Substitutions in a minibinder against a Muribaculaceae esterase

The binder covers a surface of a Muribaculaceae esterase that is built largely from loops, with a short stretch of strand and parts of several helices. This surface offers aromatic and aliphatic side chains among polar and charged ones, along with backbone groups available for hydrogen bonding. The binder is a helical miniprotein of 75 residues. None of these designs has been made or assayed, so all structures and effects on binding are predictions.

Target sequence: MNIIYLHGLASSGQSNTAKKLRELLPDDNVVTPDIPVCPIEALQLLLSLAGEYRTDDTIVVGTSMGAMYACQMKGYRRILVNPAFHVSGLLKENKGKQLQFFSKREDGHESFEVTESLIREFEEMEANLFYVDDMNPEGVIGLFGGADEVCDCRDEYREHYSYWSTFPGGHRLNEDVIKNIIIPVINWMRRLDHTSGRIFPLGSIHL

Starting binder sequence: MVKFIFTEKETDFFIESLDTFAEDHLPELFKDQKKFSIAKKLYQKLSGDSSIKNLTEDQVKVLIEAIKYYIKKNQ

Backbone model:
């Protein structure tokens, strides 16, 4: 299958998480693009991915900002890890700064500027995240970590999607979470077309 | 500078600790770009092929902080 990984803000497709996913999914086509900082360009990337990878042969995994972008890939089976629906808030706190990428980018850029235009683009995109009805809401699961199990994004996620679970340790995609949570969920999602069943809502899913 | 010789297993643990620390502290690191740069350069150095690592005092402090955070988070 195709496995699309969408990374978080200041990260890249060359991150440690992307590397671990490739190592643990050797039989899959693991696609880990660098997401353009600008939302308009990032949405063009999503359209390109949708043109190349069919919904019936693809699972999308997104973390934080990447989960927000994955959410917009309507119709795909999607794993949304700690989705960040309000990236503009973090950017407003850093307006006018040059922020670094933590992971190496393919284009060699090491930083980006937090402009008013960038903030406005995120605000406009975020305001419209849920305007279009999802074509496959039953194919989405939210995964939430950390001791703070009550967060704004979890409540906001649950307004639109039924399936979610928590994972121990409160950490995003470290190696243990990938092996013991993400890989099993991916394997579960591969079988949706073969089971005649669907992912049942388990507000306390036993994973 | 302090010279260290790390095994591959030790290096993998340090890389995961640092990656975890940076991701969980992204807002704080955005407000402290000097520390962010230290963490980023440390991450690049640990990801290199050499088992011999020459770390600055500031890089050692960040590594220790990341390791302590990772251990506490996974207890």
């Amino acid at each position: 299958m195709n496995i699309i990984y969408l990374h978080g803000l200041a990260s890249s497709g060359q991150s440690n998480t992307a590397k671990k996913l490739r190592e643990l999914l050797p039989d899959d086509n693991v696609v880990t693009p660098d997401i353009p900082v600008c939302p308009i360009e990032a949405l063009q990337l999503l359209l390109s991915l949708a043109g190349e990878y069919r919904t019936d042969d693809t699972i999308v995994v997104g973390t934080s900002m990447g989960a927000m972008y994955a959410c917009q890939m309507k119709g795909y089976r999607r794993i949304l890890v700690n989705p960040a629906f309000h990236v503009s808030g973090l950017l407003k706190e850093n307006k006018g700064k040059q922020l670094q990428f933590f992971s190496k980018r393919e284009d060699g850029h090491e930083s980006f500027e937090v402009t008013e235009s960038l903030i406005r683009e995120f605000e406009e995109m975020e305001a419209n995240l849920f305007y279009v009805d999802d074509m496959n809401p039953e194919g989405v699961i939210g995964l939430f970590g950390g001791a703070d199990e009550v967060c704004d994004c979890r409540d906001e996620y649950r307004e639109h999607y039924s399936y979610w679970s928590t994972f121990p340790g409160g950490h995003r995609l470290n190696e243990d979470v990938i092996k013991n949570i993400i890989i099993p969920v991916i394997n579960w999602m591969r079988r949706l077309d073969h089971t005649s069943g669907r992912i049942f809502p388990l507000g306390s899913i036993h994973l | 500078m302090v010279k260290f010789i790390f095994t591959e297993k030790e290096t993998d643990f340090f890389i995961e600790s640092l990656d975890t620390f940076a991701e969980d502290h992204l807002p704080e690191l955005f407000k402290d770009q000097k520390k962010f740069s230290i963490a980023k350069k440390l991450y690049q150095k640990l990801s290199g092929d050499s088992s011999i690592k020459n770390l600055t005092e500031d890089q050692v402090k960040v590594l220790i902080e990341a390791i302590k955070y990772y251990i506490k988070k996974n207890q």

Each design changes one or two binder residues in the running best and is compared with it. Substitutions always refer to the binder, and the residues a binder position touches always belong to the target.

The first design makes L18->V in helix 1. The starting binder cannot be placed reliably on the target, so L18 has no contacts to describe. Predicted affinity rises sharply, and this design becomes the running best. V18 only grazes the target's F102, which is too little to explain the gain. The smaller side chain may instead let the binder's helices settle into a shape that fits the site.

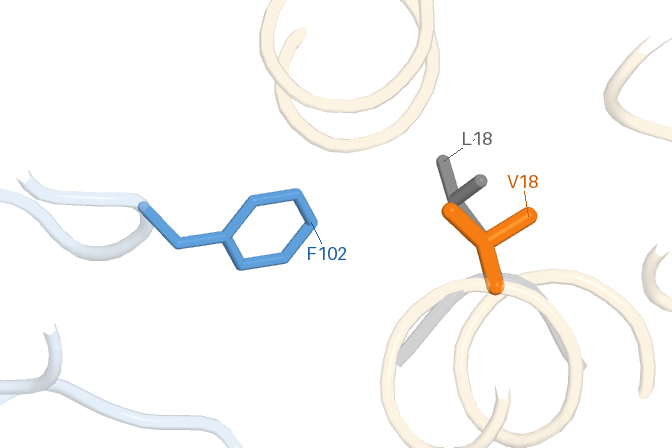
Binder substitution L18->V beside target F102, with the old side chain in gray, the new one in orange and the target in blue. The close-ups each come from a single predicted structure, whose polar contacts are dashed; the description keeps to bonds found in a majority of the models.

The next design carries E16->K, also in helix 1. The glutamate lies against the target's N174 and hydrogen bonds to the backbone of E175. Predicted affinity falls steeply, so E16 stays. With lysine, the binder has no dependable bound position. A carboxylate can accept a hydrogen bond from a backbone amide and lysine cannot, which probably outweighs any attraction to the acidic side chain of target E175.

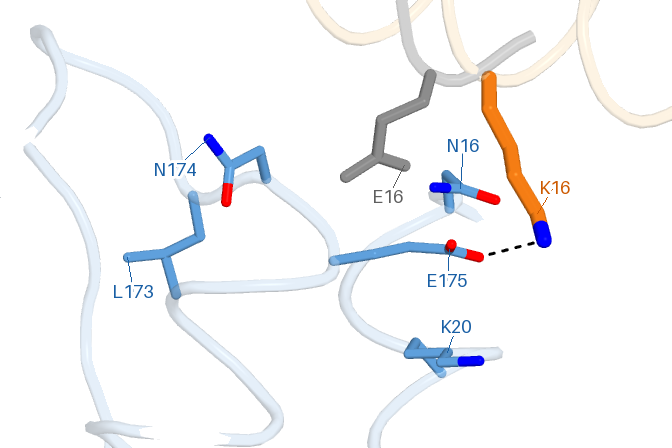
Binder substitution E16->K among target N16, K20, L173, N174 and E175.

Another design pairs E16->D with Q33->P in helix 2. Binder E16 contacts target N174 and E175, while Q33 hydrogen bonds to target Q100 through both backbone and side chain. Predicted affinity is about the same, and neither substitution is kept. D16 hydrogen bonds to target N16 and sits near the like charge of E175, P33 retains the backbone bond to Q100, and binder T20 loses its contact with R172. A shorter acid seems adequate at 16, and the glutamine side chain at 33 seems dispensable here.

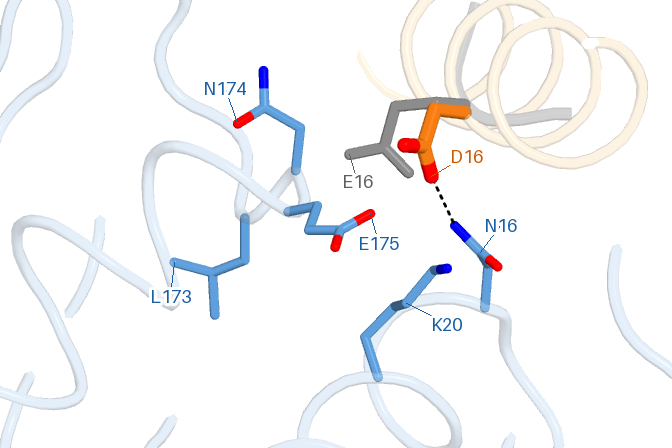
Binder substitution E16->D with target N16, K20, L173, N174 and E175.

A22->L in helix 1 comes together with A39->M in helix 2. Both alanines face the target's F102, with A22 resting on it and A39 just reaching it. The result is a large fall in predicted affinity, and both alanines remain. No reliable complex emerges. Two longer side chains may overcrowd the space around the ring, though either one could be responsible.

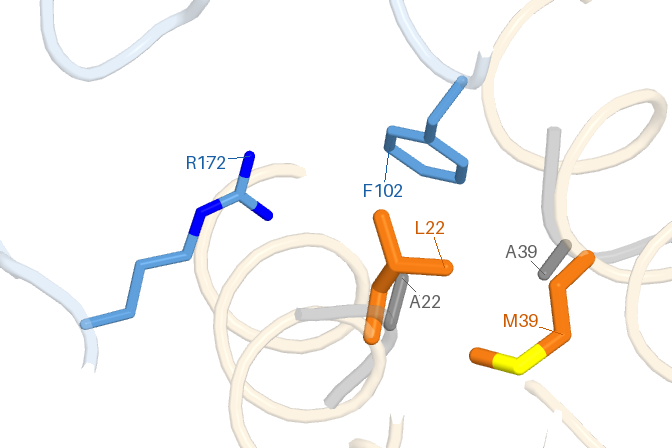
Binder substitutions A22->L and A39->M near target F102 and R172.

The following design combines E16->Q and Q33->M, replacing the binder's hydrogen bond partners for the backbone of target E175 and for Q100. Predicted affinity falls far below that of the running best, which stands. The placement is too uncertain to give new contacts. Since aspartate is tolerated at 16 and lysine is not, loss of the negative charge is a plausible cause, but the methionine cannot be ruled out.

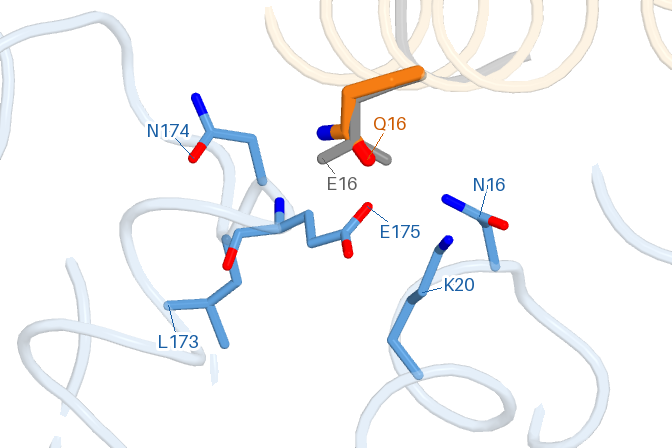
Binder substitution E16->Q, overlaid on the earlier design's pose, with target N16, K20, L173, N174 and E175.

D19->Q changes a helix 1 aspartate that leans on the target's N16 and forms a salt bridge with R172. Predicted affinity holds steady, and D19 is retained. Q19 still lies against N16 and hydrogen bonds to its backbone and to T17. The salt bridge is gone, as are the one from binder E23 to R172 and the hydrogen bond from binder N74 to N174. The new polar contacts may roughly repay those losses.

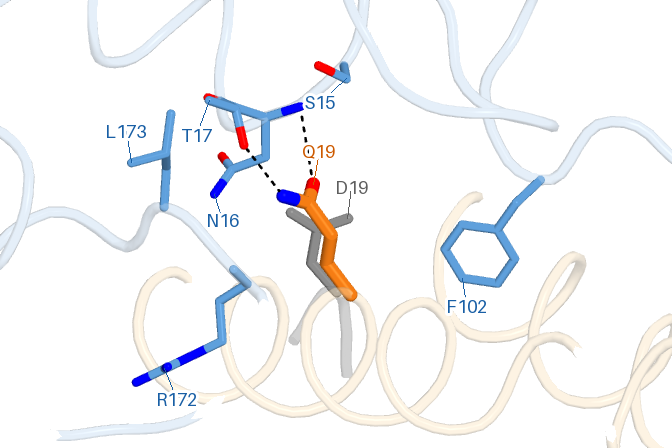
Binder substitution D19->Q with nearby target residues including N16, T17 and R172.

One position along, T20->D replaces a threonine that rests against the target's R172. There is little change in predicted affinity, and the threonine stays. D20 touches the arginine without forming a salt bridge, which may be why the added charge brings no benefit. Elsewhere, binder Q33 gains a hydrogen bond to the backbone of Q100 and binder K73 meets G170, while binder N74 loses its bond to N174.

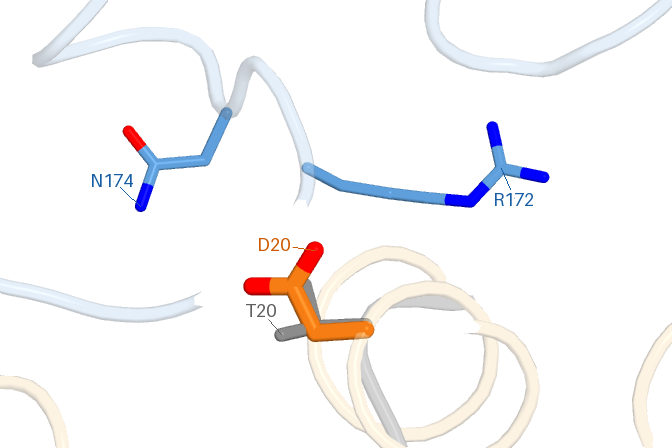
Binder substitution T20->D beside target R172 and N174.

In helix 2, S47->D alters a serine with no consistent contact on the target. Predicted affinity rises, and D47 joins V18 in the running best. The aspartate forms a salt bridge with the target's K19, although the hydrogen bond from binder N74 to N174 drops out. The gain probably comes from giving an unused position a charge that complements its neighbor across the interface.

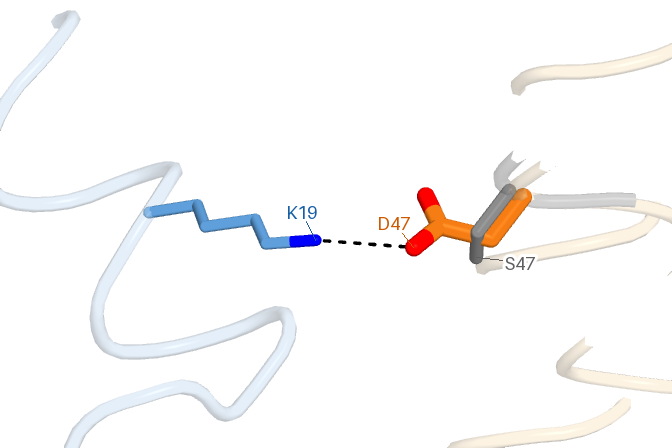
Binder substitution S47->D and target K19.

F36->L changes a helix 2 phenylalanine whose ring lies along the target's Q100, F101 and F102. Predicted affinity falls sharply, and F36 is kept. The leucine design has no well-defined binding position. Leucine is hydrophobic too, but it likely lacks the broad, flat face needed to cover this stretch of the target.

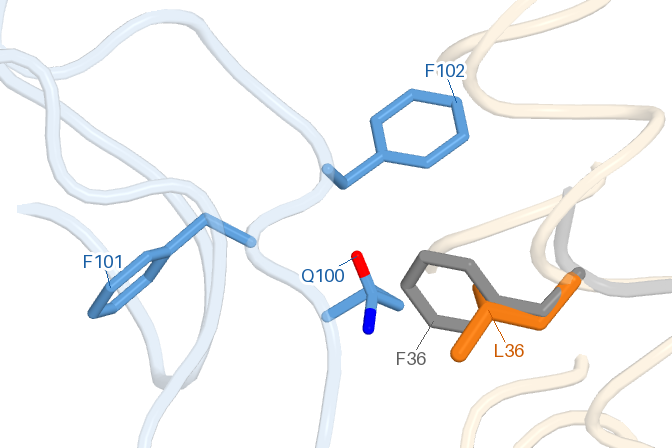
Binder substitution F36->L alongside target Q100, F101 and F102.

The next design makes V18->M, where the valine lightly brushes the target's F102. A steep fall in predicted affinity follows, leaving V18 in place. As with leucine at this position, the binder cannot be placed with any certainty. Both residues are longer than valine and lack its branch at the beta carbon, so the position may need a compact shape with its bulk near the backbone.

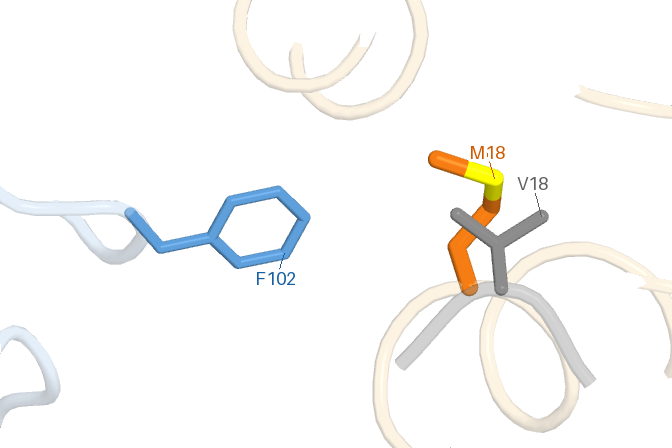
Binder substitution V18->M near target F102.

A22->V and E23->K change neighbors in helix 1. A22 sits on the target's F102, and E23 lies against R172 and forms a salt bridge with it. Predicted affinity rises, and both substitutions are carried forward. V22 keeps the contact with F102. K23 stays against R172, bonds to it through its own backbone and adds a hydrogen bond to T17, while binder Y43 loses contact with N16. Valine may fill the space by the ring more snugly, or lysine's new bonds may outweigh the salt bridge, but the pair does not separate these effects.

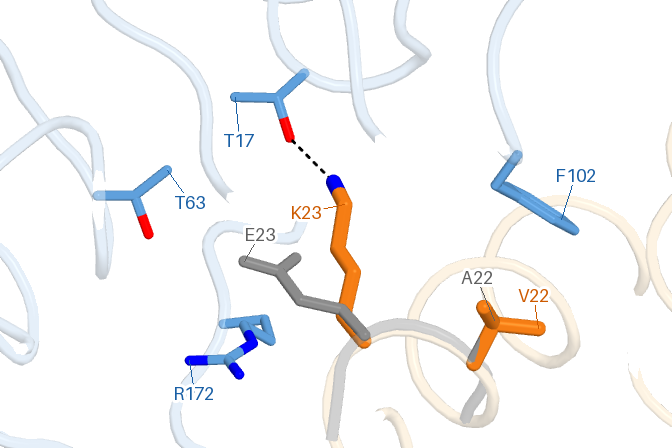
Binder substitutions E23->K and A22->V with target T17, T63, F102 and R172.

The next pair is K23->Y and, in helix 3, K73->I. K23 contacts the target's T17 and R172, and K73 rests on G170. Predicted affinity rises by a wide margin, making this the running best. Y23 fits against target S11, F102 and R172 and hydrogen bonds to S11 and S103, whereas I73 hardly reaches G170. Binder D24 also gains hydrogen bonds to the backbone of H171 and R172, and binder E16 closes against E175. The contacts suggest that tyrosine contributes by combining a packing ring with a hydrogen bonding hydroxyl, although its share is not isolated from that of I73.

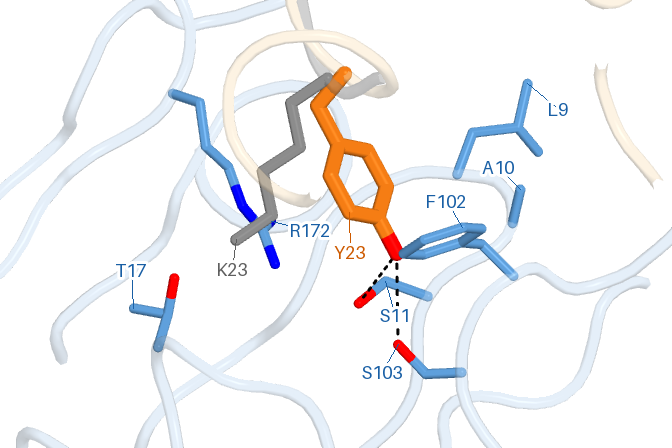
Binder substitution K23->Y among target L9, A10, S11, T17, F102, S103 and R172.

K40->R exchanges one basic residue for another in helix 2. The lysine hydrogen bonds to the backbone of target F101, runs along F102 and forms a salt bridge with E110. Predicted affinity is essentially unchanged, and K40 remains. Arginine reproduces all of these interactions and adds some packing on E110, suggesting that either long, positive side chain can serve.

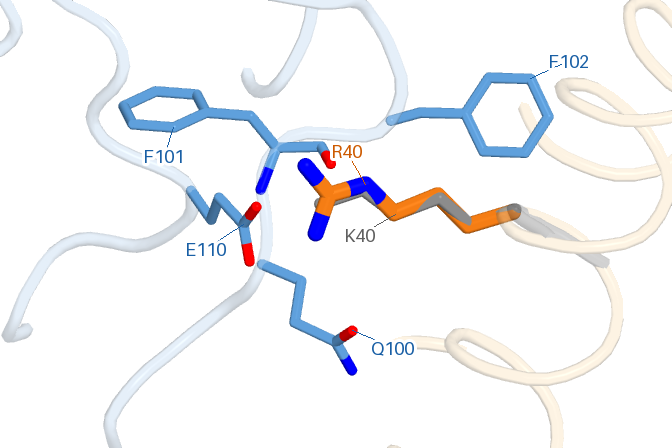
Binder substitution K40->R with target Q100, F101, F102 and E110.

Another design joins D19->E with Q33->T. D19 touches the target's N16 and pairs with R172, while Q33 now lies on L99 as well as hydrogen bonding to Q100. Predicted affinity falls, and the pair is dropped. E19 keeps the salt bridge and bonds to the backbone of N16, but T33 barely reaches Q100. Binder I15 gains contact with N16 and binder Y23 bonds to the backbone of A10, while binder E16 loses its bond to N16. The loosened hold on the target's strand is a likely cause, since the tolerated proline at 33 preserves a backbone bond there, but E19 may also contribute.

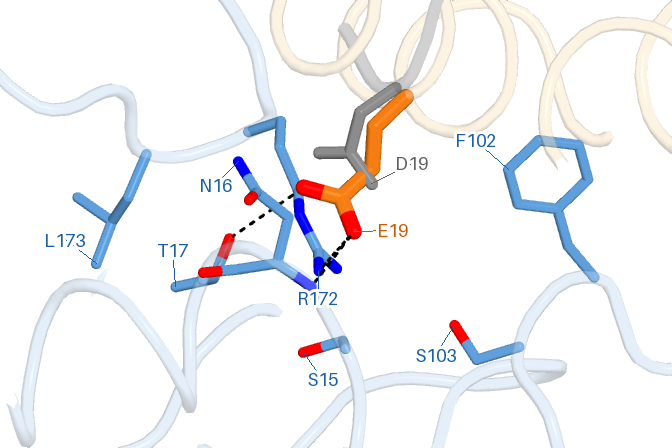
Binder substitution D19->E with surrounding target residues including N16, T17 and R172.

V18->I adds a methyl group to the valine at the edge of the target's F102. Predicted affinity stays level, and the running best keeps valine. Isoleucine makes the same glancing contact. Its tolerance, set against its isomer leucine and against methionine, suggests that beta branching matters more here than size alone.

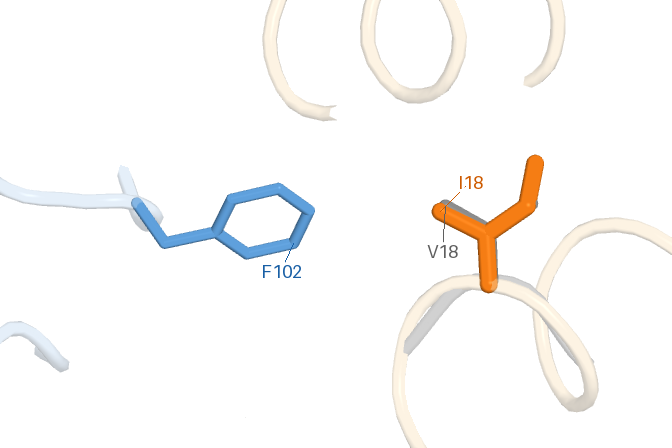
Binder substitution V18->I beside target F102.

E16->D now appears on its own. In the running best, the glutamate hydrogen bonds to target N16 and the backbone of E175, and lies against N174 and E175, close to the latter's negative charge. Predicted affinity scarcely moves, so E16 stays. D16 keeps the bond to N16 and the nearby like charge but gives up the other contacts, while binder Y43 regains N16. This supports the idea that an acidic group matters more than its exact reach.

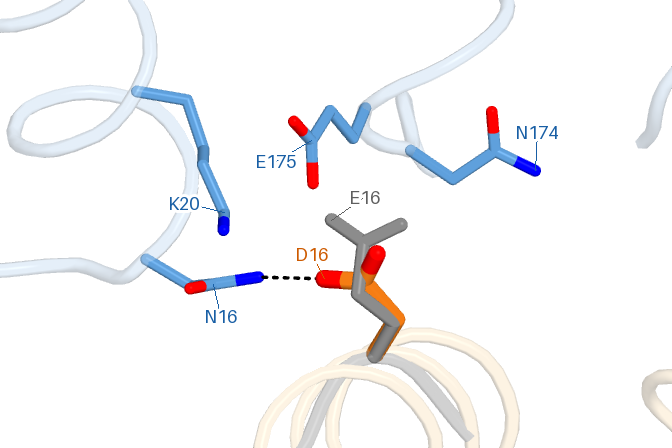
Binder substitution E16->D near target N16, K20, N174 and E175.

V22->S is combined with Y23->Q. Both original residues press on the target's F102, and the tyrosine also engages S11, S103 and R172. Predicted affinity falls heavily, and neither substitution is adopted. S22 still touches F102, but Q23 retains only the contact with R172. Binder E16 no longer lies against N174, D19 loses its salt bridge and Y70 its hydrogen bond to N174, though Y43 picks up target N16. Smaller, polar side chains probably cover F102 poorly and loosen the neighboring interface.

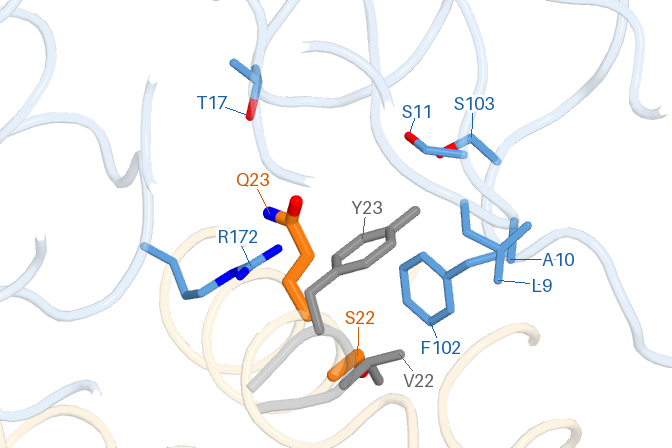
Binder substitutions Y23->Q and V22->S with target residues including S11, F102, S103 and R172.

I15->L and Y23->R both lie in helix 1. I15 just brushes the target's N16, while Y23 sits among S11, F102, S103 and R172. Predicted affinity falls, leaving the running best as it is. L15 has no lasting target contact. R23 hydrogen bonds to T17 and the backbone of L173, and binder Y70 loses its bond to N174. Arginine's bonds seem not to replace the tyrosine's packing, though the leucine may share the cost.

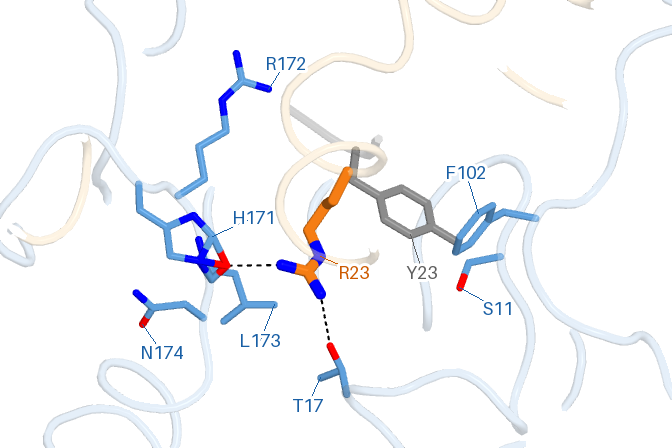
Binder substitution Y23->R with target residues including S11, T17, F102, R172 and L173.

The best design overall is the one that introduces Y23 and I73. It differs from the start by L18->V, A22->V, E23->Y, S47->D and K73->I, has far higher predicted affinity, and has a confidently modelled interface.

Best binder sequence: MVKFIFTEKETDFFIESVDTFVYDHLPELFKDQKKFSIAKKLYQKLDGDSSIKNLTEDQVKVLIEAIKYYIKINQ

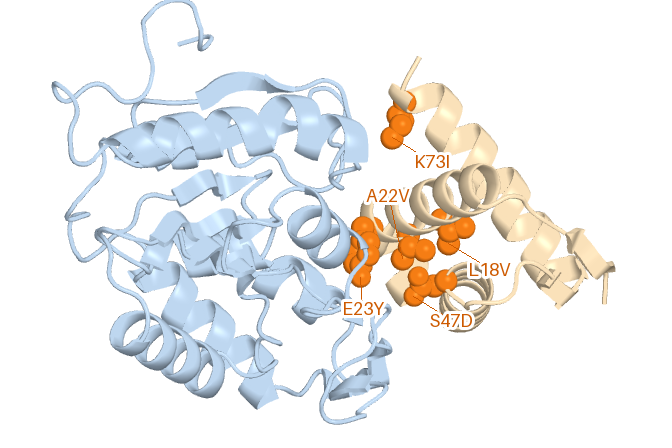
The whole final complex, with the target in pale blue, the binder in pale orange and the side chains that differ from the start as orange spheres.

The predictions favor a binder that surrounds the target's F102 with side chains from helices 1 and 2, namely V22, Y23, F36, K40 and Y43. They favor phenylalanine over leucine at 36, a long cation at 40 that reaches target E110, and valine or isoleucine at 18. Paired substitutions also point to a small hydrophobic residue at 22 and to tyrosine at 23, where it can bond to target S11 and S103. Binder L26, P27 and F30 cover a hydrophobic patch of target L9, A10, L90, L99 and V150, though no design varies them.

Around this core, the predictions favor an acid at binder position 16, an aspartate at 47 facing target K19, and a residue at 33 that preserves the backbone bond to target Q100. Position 19 accepts aspartate or glutamine. The changes to avoid, judged by predicted affinity, are leucine or methionine at 18, lysine at 16 and leucine at 36. With less certainty about the individual residues, the same goes for removing the charge at 16, putting long side chains at both 22 and 39, and trading the ring at 23 for a flexible polar chain.